User: What is the target in this pair?

Target sequence: MSASVEELKALESPVVVDARGVSCPGPILAAKKQISGVPVGNVMQVLATDSGTLKDIPAWCKKMGHEYLGSFEEAGSINLFLRKAK

Starting binder: SNHSKKKKKLQKIIKKRMKRIIKLLQKLLKKLRSGKIKEAKKIFKELKKLFKELRKKIAQLNDDEAEEFYDDLEIIEFIMEYNIKPGKAAQ

A model of the two together, with the target as the first chain:
């Protein structure tokens, strides 16, 4: 069940990955590179502009066993949130 | 040492081929988005050959560094297959 925008904005201390202006597969590769340093249970926030991320990031989370929390678009940026599960 | 230098040279070759694969994937996705399916399928076949060749190169590393390269290539291949056949991959 996806979190609301308010719930996503309330998440504390996400690890932020700025992949705005980067085309696929760049956003996922950037997230993968940084996720190895994220403690289990912690949240990652990906900033993107490539709309392909809206389908690719949740699919990647499912493949890797990470929890996709949801996304929102604000000020021309896509904000995608996931929680490291393992 | 000689095998340490050979290992670093191999890593550089793998990284360079990975960048080439990424550029080809981006061309494939652009062709798919513009409705040029025949051209996209041609790039898909080329990418499958490059994945196979690069995996053989990565296998020569035989260590932890190989694992990172395998993971990156697996993600790239996943994205390629997901976008060309979304009905089978997505649901």
């Amino acid at each position: 069940m996806s979190a609301s925008v308010e719930e996503l904005k309330a998440l504390e201390s996400p690890v932020v990955v700025d992949a705005r202006g980067v085309s696929c597969p760049g956003p996922i590769l950037a997230a993968k590179k940084q996720i190895s340093g994220v403690p289990v249970g912690n949240v990652m926030q990906v900033l993107a502009t490539d709309s392909g991320t809206l389908k690719d990031i949740p699919a990647w989370c499912k493949k890797m066993g990470h929890e996709y929390l949801g996304s929102f678009e604000e000020a021309g940026s896509i904000n995608l949130f996931l929680r490291k599960a393992k | 040492s000689n095998h340490s230098k050979k290992k670093k040279k191999l890593q550089k070759i793998i990284k360079k081929r990975m960048k080439r694969i990424i550029k080809l994937l981006q061309k494939l996705l652009k062709k798919l988005r513009s409705g040029k399916i025949k051209e996209a399928k041609k790039i898909f076949k080329e990418l499958k050959k490059l994945f196979k060749e690069l995996r053989k190169k990565i296998a020569q590393l035989n260590d932890d560094e190989a694992e990172e390269f395998y993971d990156d290539l697996e993600i790239i291949e996943f994205i390629m297959e997901y976008n060309i056949k979304p009905g089978k991959a997505a649901q």

Reply: It is a TusA family sulfurtransferase protein from Actinomycetes, paired with a 91-residue helical minibinder. All structures and outcomes here are computed, not measured.

User: Where is the site?

Reply: It spans the target's loop residues Ser23, Cys24, Pro25 and Asp50, and helical surfaces around Ile28, Leu29, Lys32 and Gly52 to Lys63. The binder faces it with helices 1 and 3. Every mutation is on the binder, and each round is compared with the working design, the best so far.

User: Explain what Leu29→Tyr with Phe78→Ser does to binding.

Reply: Leu29 touches target Cys24, and Phe78 lies against target Ala59, Trp60 and Lys63. The pair is predicted to impair binding severely, leaving no reliable pose. Serine probably gives up hydrophobic cover, while tyrosine may crowd Cys24.

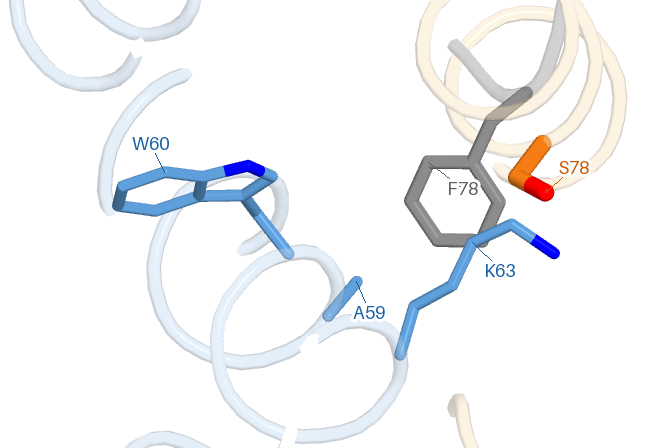
Phe78→Ser near target Ala59, Trp60 and Lys63, with the old side chain gray, the new one orange and target residues blue. Throughout, dashed lines are the polar contacts of just the one model drawn; only those that persist from model to model count as bonds in the text.

User: Is the effect of Leu25→Phe with Glu74→Leu positive, negative or null?

Reply: Leu25 meets target Pro25, and Glu74 forms a salt bridge with target Lys63. The predicted effect is negative. Phe25 reaches target Cys24 as well as Pro25, but Leu74 makes no lasting contact. The lost charge pair is a plausible cause.

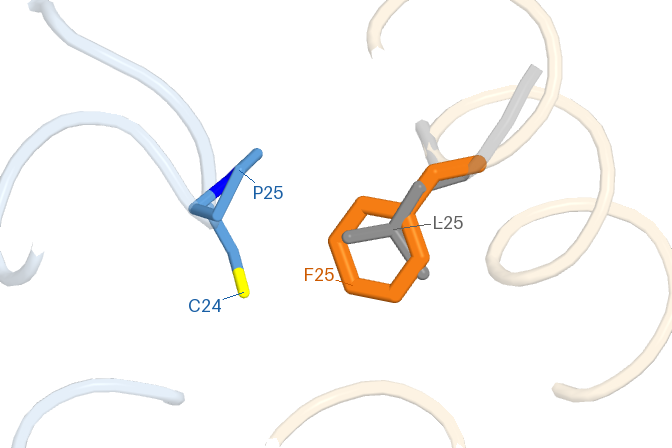
Leu25→Phe beside target Cys24 and Pro25.

User: Do Arg33→Val and Glu68→Ser cost us anything?

Reply: Arg33 has no steady partner, while Glu68 pairs with target Lys32. No cost is predicted. Val33 stays clear of the target and Ser68 only grazes Lys32, so that bridge seems dispensable, perhaps because binder Asp72 also pairs with the lysine.

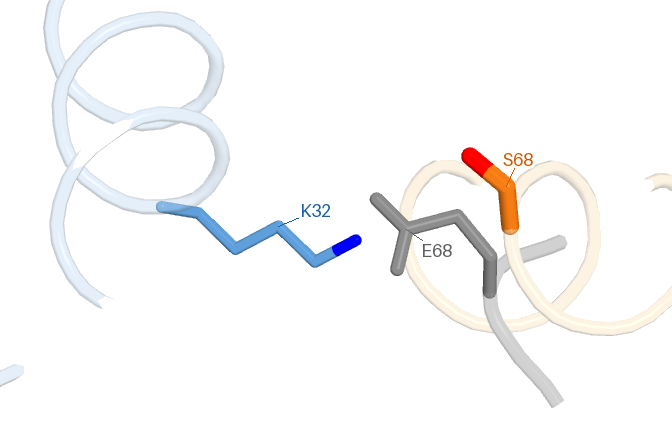
Glu68→Ser beside target Lys32.

User: Does a variant with Arg33→Val, Tyr82→Trp and Asn83→Phe gain or lose affinity?

Reply: Arg33 is unengaged, Tyr82 rests on target Lys55 and Ala59, and Asn83 hydrogen-bonds to target Asp56. The variant loses much of its predicted affinity, and its placement becomes uncertain. Phenylalanine cannot hydrogen-bond to aspartate, which may contribute.

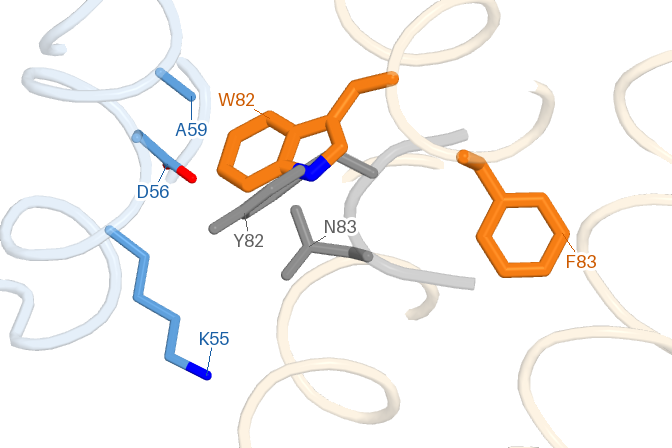
Tyr82→Trp and Asn83→Phe near target Lys55, Asp56 and Ala59.

User: Is Gln26→Val with Ile75→Phe worth synthesizing for tighter binding?

Reply: Gln26 hydrogen-bonds to the target's Cys24 backbone, and Ile75 nestles among target Ile28, Leu29 and Lys32. No, it is expected to bind worse. Phe75 adds target Trp60 to those neighbors, but Val26 only brushes target Pro25, and binder Glu74 loses its bridge. Extra hydrophobic contact apparently fails to repay the polar losses.

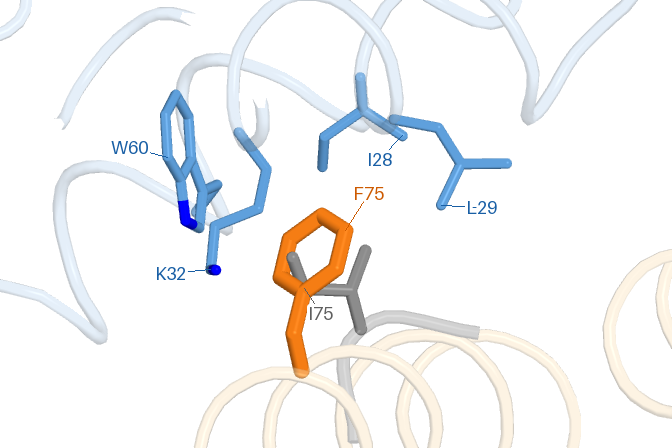
Ile75→Phe among target Ile28, Leu29, Lys32 and Trp60.

User: Do Ile22→Glu, Leu25→Ile and Tyr82→Trp weaken or strengthen binding?

Reply: Ile22 and Leu25 both touch target Pro25, and Tyr82 covers target Lys55 and Ala59. Neither; predicted binding is steady. Glu22 still meets the proline, Ile25 hardly does, and Trp82 keeps tyrosine's partners. With Val33 and Trp82 each tolerated in other combinations, Phe83 becomes the main suspect in round 4.

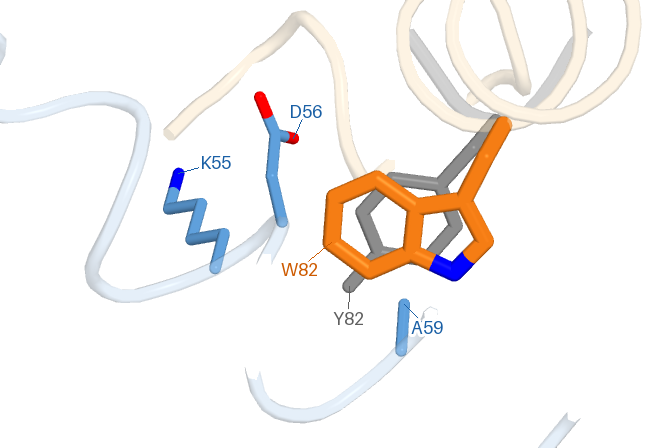
Tyr82→Trp near target Lys55, Asp56 and Ala59.

User: Explain what Ile22→Met, Glu74→Leu and Ile76→Arg do to binding.

Reply: Ile22 touches target Pro25, Glu74 bridges to target Lys63, and Ile76 has no consistent contact. Predicted binding is badly impaired, with no trustworthy pose. Leucine again removes the acid, and arginine may sit poorly near the nonpolar Pro25 region.

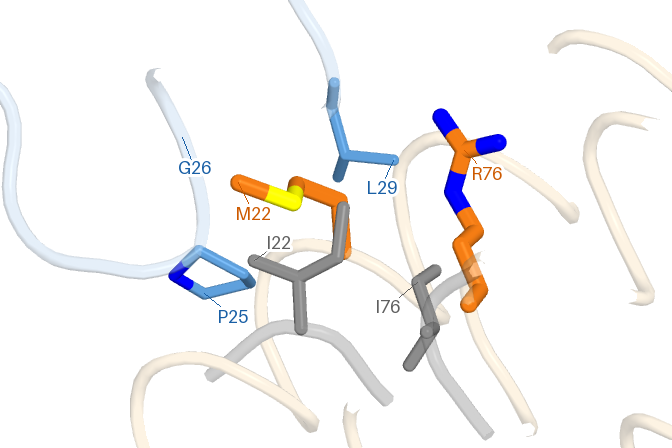
Ile22→Met and Ile76→Arg near target Pro25, Gly26 and Leu29.

User: Is the effect of Gln26→Leu, Asp72→Glu and Ile75→Tyr positive, negative or null?

Reply: Gln26 bonds to the target's Cys24 backbone, Asp72 meets target Leu29 and bridges to Lys32, and Ile75 sits among target Ile28, Leu29 and Lys32. The prediction is strongly negative, and no dependable complex emerges. As in round 5, losing glutamine's hydrogen bond while enlarging position 75 may be responsible.

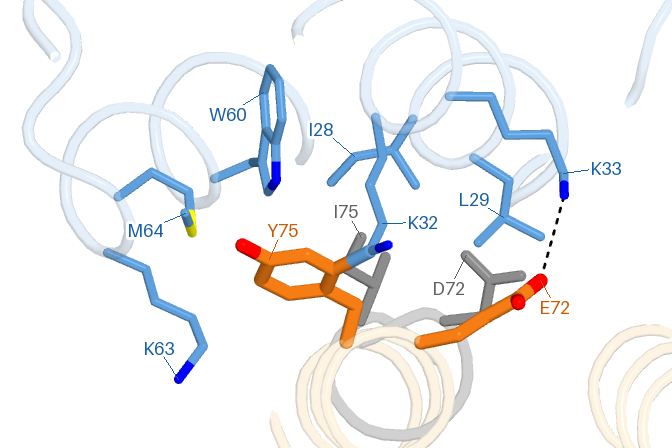
Ile75→Tyr and Asp72→Glu near target Ile28, Leu29, Lys32 and Trp60.

User: Do Asp72→Glu and Phe78→Leu cost us anything?

Reply: Asp72 engages target Leu29 and Lys32, and Phe78 covers target Ala59, Trp60 and Lys63. No, modelled binding holds. Glu72 keeps Leu29 but drops the Lys32 bridge, and binder Asp71 forms one instead. Leu78 retains Trp60 and Lys63, suggesting that a sizeable hydrophobic side chain suffices without a ring.

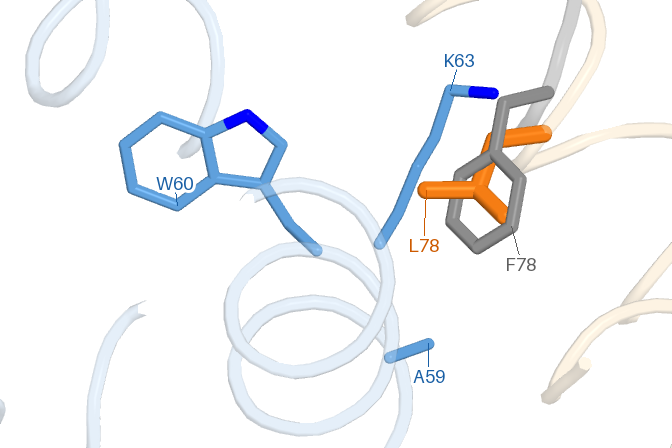
Phe78→Leu near target Ala59, Trp60 and Lys63.

User: Does Leu25→Tyr with Tyr82→Val gain or lose affinity?

Reply: Leu25 touches target Pro25, and Tyr82 touches target Lys55 and Ala59. Predicted affinity rises greatly, and both mutations enter the working design. Each keeps its partners, while binder Ile79 gains target Asp56 and leaves Cys24, and Phe78 leaves target Trp60. Aromatic rings stack well on proline, and compact valine may let helix 3 settle differently, but neither can be credited alone.

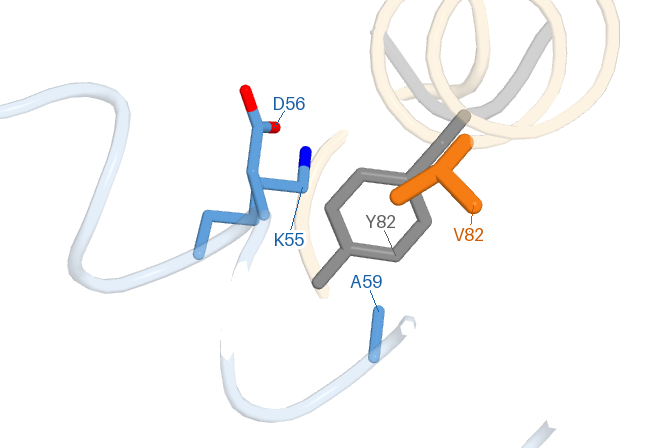
Tyr82→Val near target Lys55, Asp56 and Ala59.

User: Is a variant with Ser34→Lys, Ile79→Leu and Lys88→Glu worth making?

Reply: Ser34 and Lys88 lack steady contacts, whereas Ile79 touches target Pro25, Ile28 and Asp56. Probably not; predicted binding looks unchanged. Leu79 keeps Ile28 and Asp56 but loses Pro25, and the other new residues stay unengaged. A similarly sized aliphatic side chain seems adequate here.

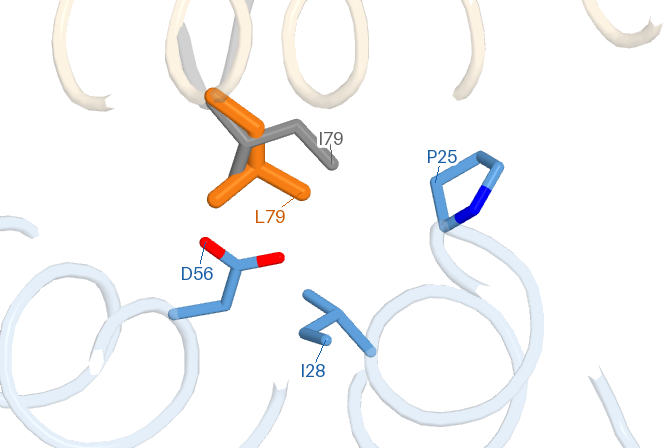
Ile79→Leu near target Pro25, Ile28 and Asp56.

User: Do Val82→Phe and Asn83→Arg weaken or strengthen binding?

Reply: Val82 meets target Lys55 and Ala59, and Asn83 hydrogen-bonds to target Asp56. They weaken predicted binding sharply. Yet Phe82 keeps both partners, and Arg83 bridges to Asp56 and bonds to the target's Gly52 backbone. Binder Arg33 loses a salt bridge it makes with target Asp50 in the working design, so the added bulk may shift the binder.

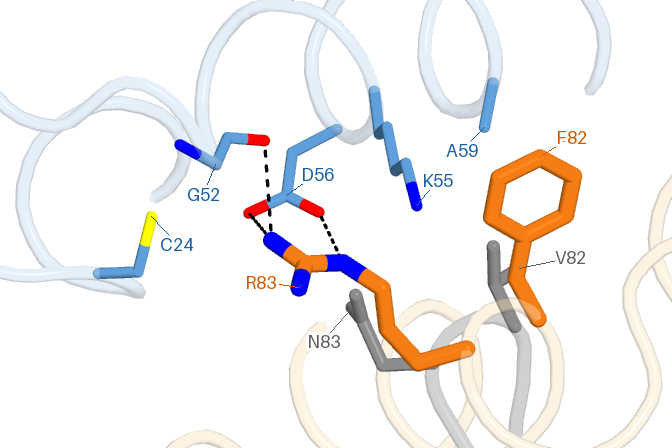
Asn83→Arg and Val82→Phe near target Gly52, Lys55, Asp56 and Ala59.

User: Explain what Leu10→Ile, Phe44→Lys and Glu68→Asp do to binding.

Reply: Leu10 and Phe44 make no steady target contact, and Glu68 now pairs with target Lys33. The set enhances predicted binding, and all three are carried forward. The shorter Asp68 pairs with target Lys32 instead, while Ile10 and Lys44 remain off the interface. The switched bridge may help, though effects on the binder's own fold could matter too.

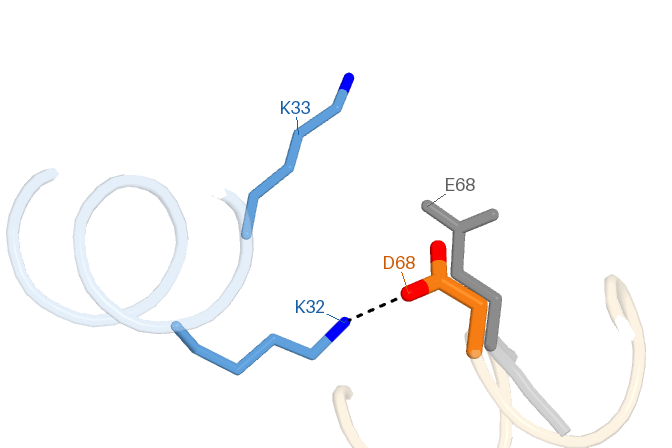
Glu68→Asp near target Lys32 and Lys33.

User: Is the effect of Ile22→Phe, Tyr25→Leu and Glu74→Gln positive, negative or null?

Reply: Ile22 and Tyr25 lie against target Pro25, and Glu74 bridges to target Lys63. The computed effect is heavily negative. Phe22 adds target Leu29 and Leu25 adds target Cys24, but neutral Gln74 loses Lys63, and binder Arg33 parts from target Asp50. Those bridges and the tyrosine ring plausibly outweigh the new contacts.

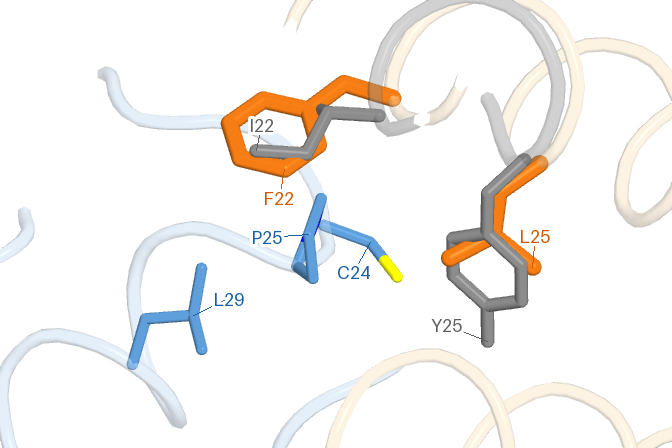
Ile22→Phe and Tyr25→Leu near target Cys24, Pro25 and Leu29.

User: Do Asp71→Arg, Asp72→Gly and Asn83→Glu cost us anything?

Reply: Asp71 touches target Lys32, Asp72 bridges to it and meets target Leu29, and Asn83 bonds to target Asp56. Yes, the predicted loss is large, with no convincing pose. Arginine beside Lys32 and glutamate beside Asp56 would both face like charges, and glycine tends to loosen helices.

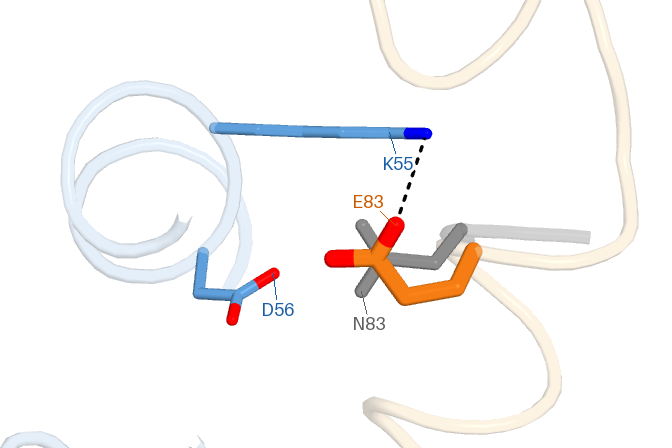
Asn83→Glu near target Lys55 and Asp56.

User: Does Gln26→Pro with Gln91→Val gain or lose affinity?

Reply: Gln26 bonds to the target's Cys24 backbone, and terminal Gln91 has no regular partner. Predicted affinity falls steeply. Pro26 scarcely reaches Cys24, Val91 stays free, and binder Arg33 and Ile79 lose target Asp50 and Pro25, respectively. Proline is the likelier cause, since it cannot donate a hydrogen bond and may kink helix 1.

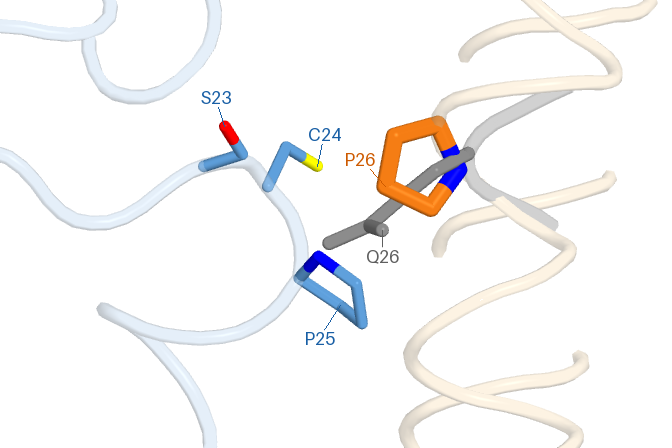
Gln26→Pro near target Ser23, Cys24 and Pro25.

User: Is a variant with Tyr25→Leu, Leu73→Ile and Val82→Phe worth synthesizing?

Reply: Tyr25 touches target Pro25, Leu73 lacks a steady contact, and Val82 meets target Lys55 and Ala59. No, it is expected to bind worse. These positions keep the same contacts, but binder Ile79 returns from target Asp56 to Cys24, Phe78 regains target Trp60, and the Arg33 bridge goes. This roughly reverses round 10, supporting the pairing of Tyr25 with Val82.

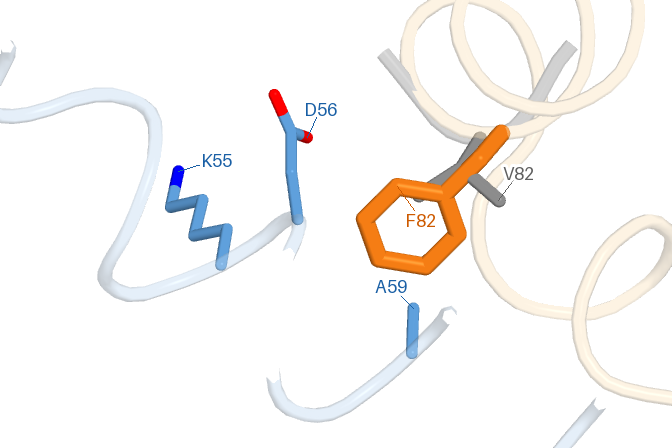
Val82→Phe near target Lys55, Asp56 and Ala59.

User: Do Val82→Phe and Asn83→Arg weaken or strengthen the current working design's binding?

Reply: Val82 still meets target Lys55 and Ala59, and Asn83 bonds to target Asp56. Predicted binding weakens greatly, as in round 12. Phe82 keeps its partners and Arg83 again engages target Gly52 and Asp56, but this time binder Ile79 loses target Pro25. The contacts don't fully explain so large a drop; crowding is a possibility.

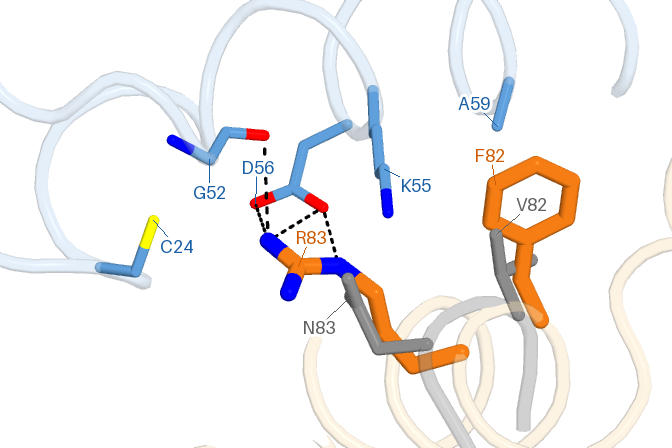
Asn83→Arg and Val82→Phe beside target Gly52, Lys55, Asp56 and Ala59.

User: Which design is best overall?

Reply: The one from round 13, carrying Leu10→Ile, Leu25→Tyr, Phe44→Lys, Glu68→Asp and Tyr82→Val. Its modelled interface is confident, and it is predicted to bind far better than the starting binder.

Final sequence: SNHSKKKKKIQKIIKKRMKRIIKLYQKLLKKLRSGKIKEAKKIKKELKKLFKELRKKIAQLNDDEAEDFYDDLEIIEFIMEVNIKPGKAAQ

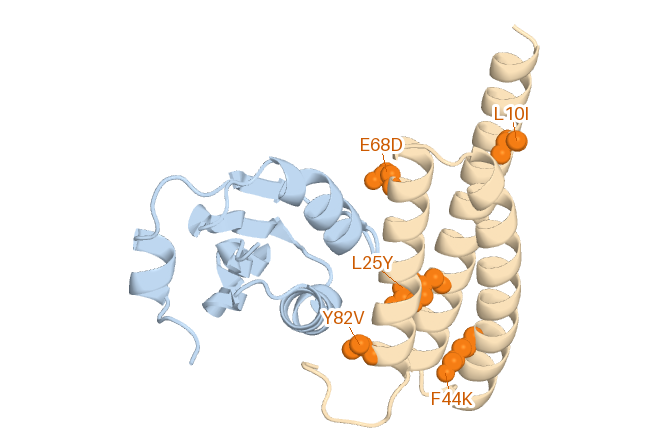
The whole final complex, with the target pale blue, the binder pale orange and side chains that differ from the start as orange spheres.

User: What does this target want from a binder?

Reply: The predictions favor a hydrophobic center with polar edges, though mutations always came in groups, so individual preferences are inferences.

On helix 1, they favor Tyr25 against target Pro25, together with compact Val82 on helix 3 against target Lys55 and Ala59. Binder Ile22 also meets Pro25, Leu29 covers target Cys24, and Gln26 bonds to that cysteine's backbone. On helix 3, they favor Ile75 among target Ile28, Leu29 and Lys32, isoleucine or leucine at 79 against Ile28, and phenylalanine or leucine at 78 near target Lys63.

At the edges, they favor binder acids at 68, 71 and 72 around target Lys32, Glu74 opposite target Lys63, and small, neutral Asn83 at target Asp56. Binder Arg33 bridges to target Asp50 in the final model.

Avoid replacing Gln26, Glu74 or Asn83, putting a ring at 75, or shrinking 78 to serine, since every variant that does so has weaker predicted binding. Be wary too of like charges facing each other, and of proline or glycine within the contact helices.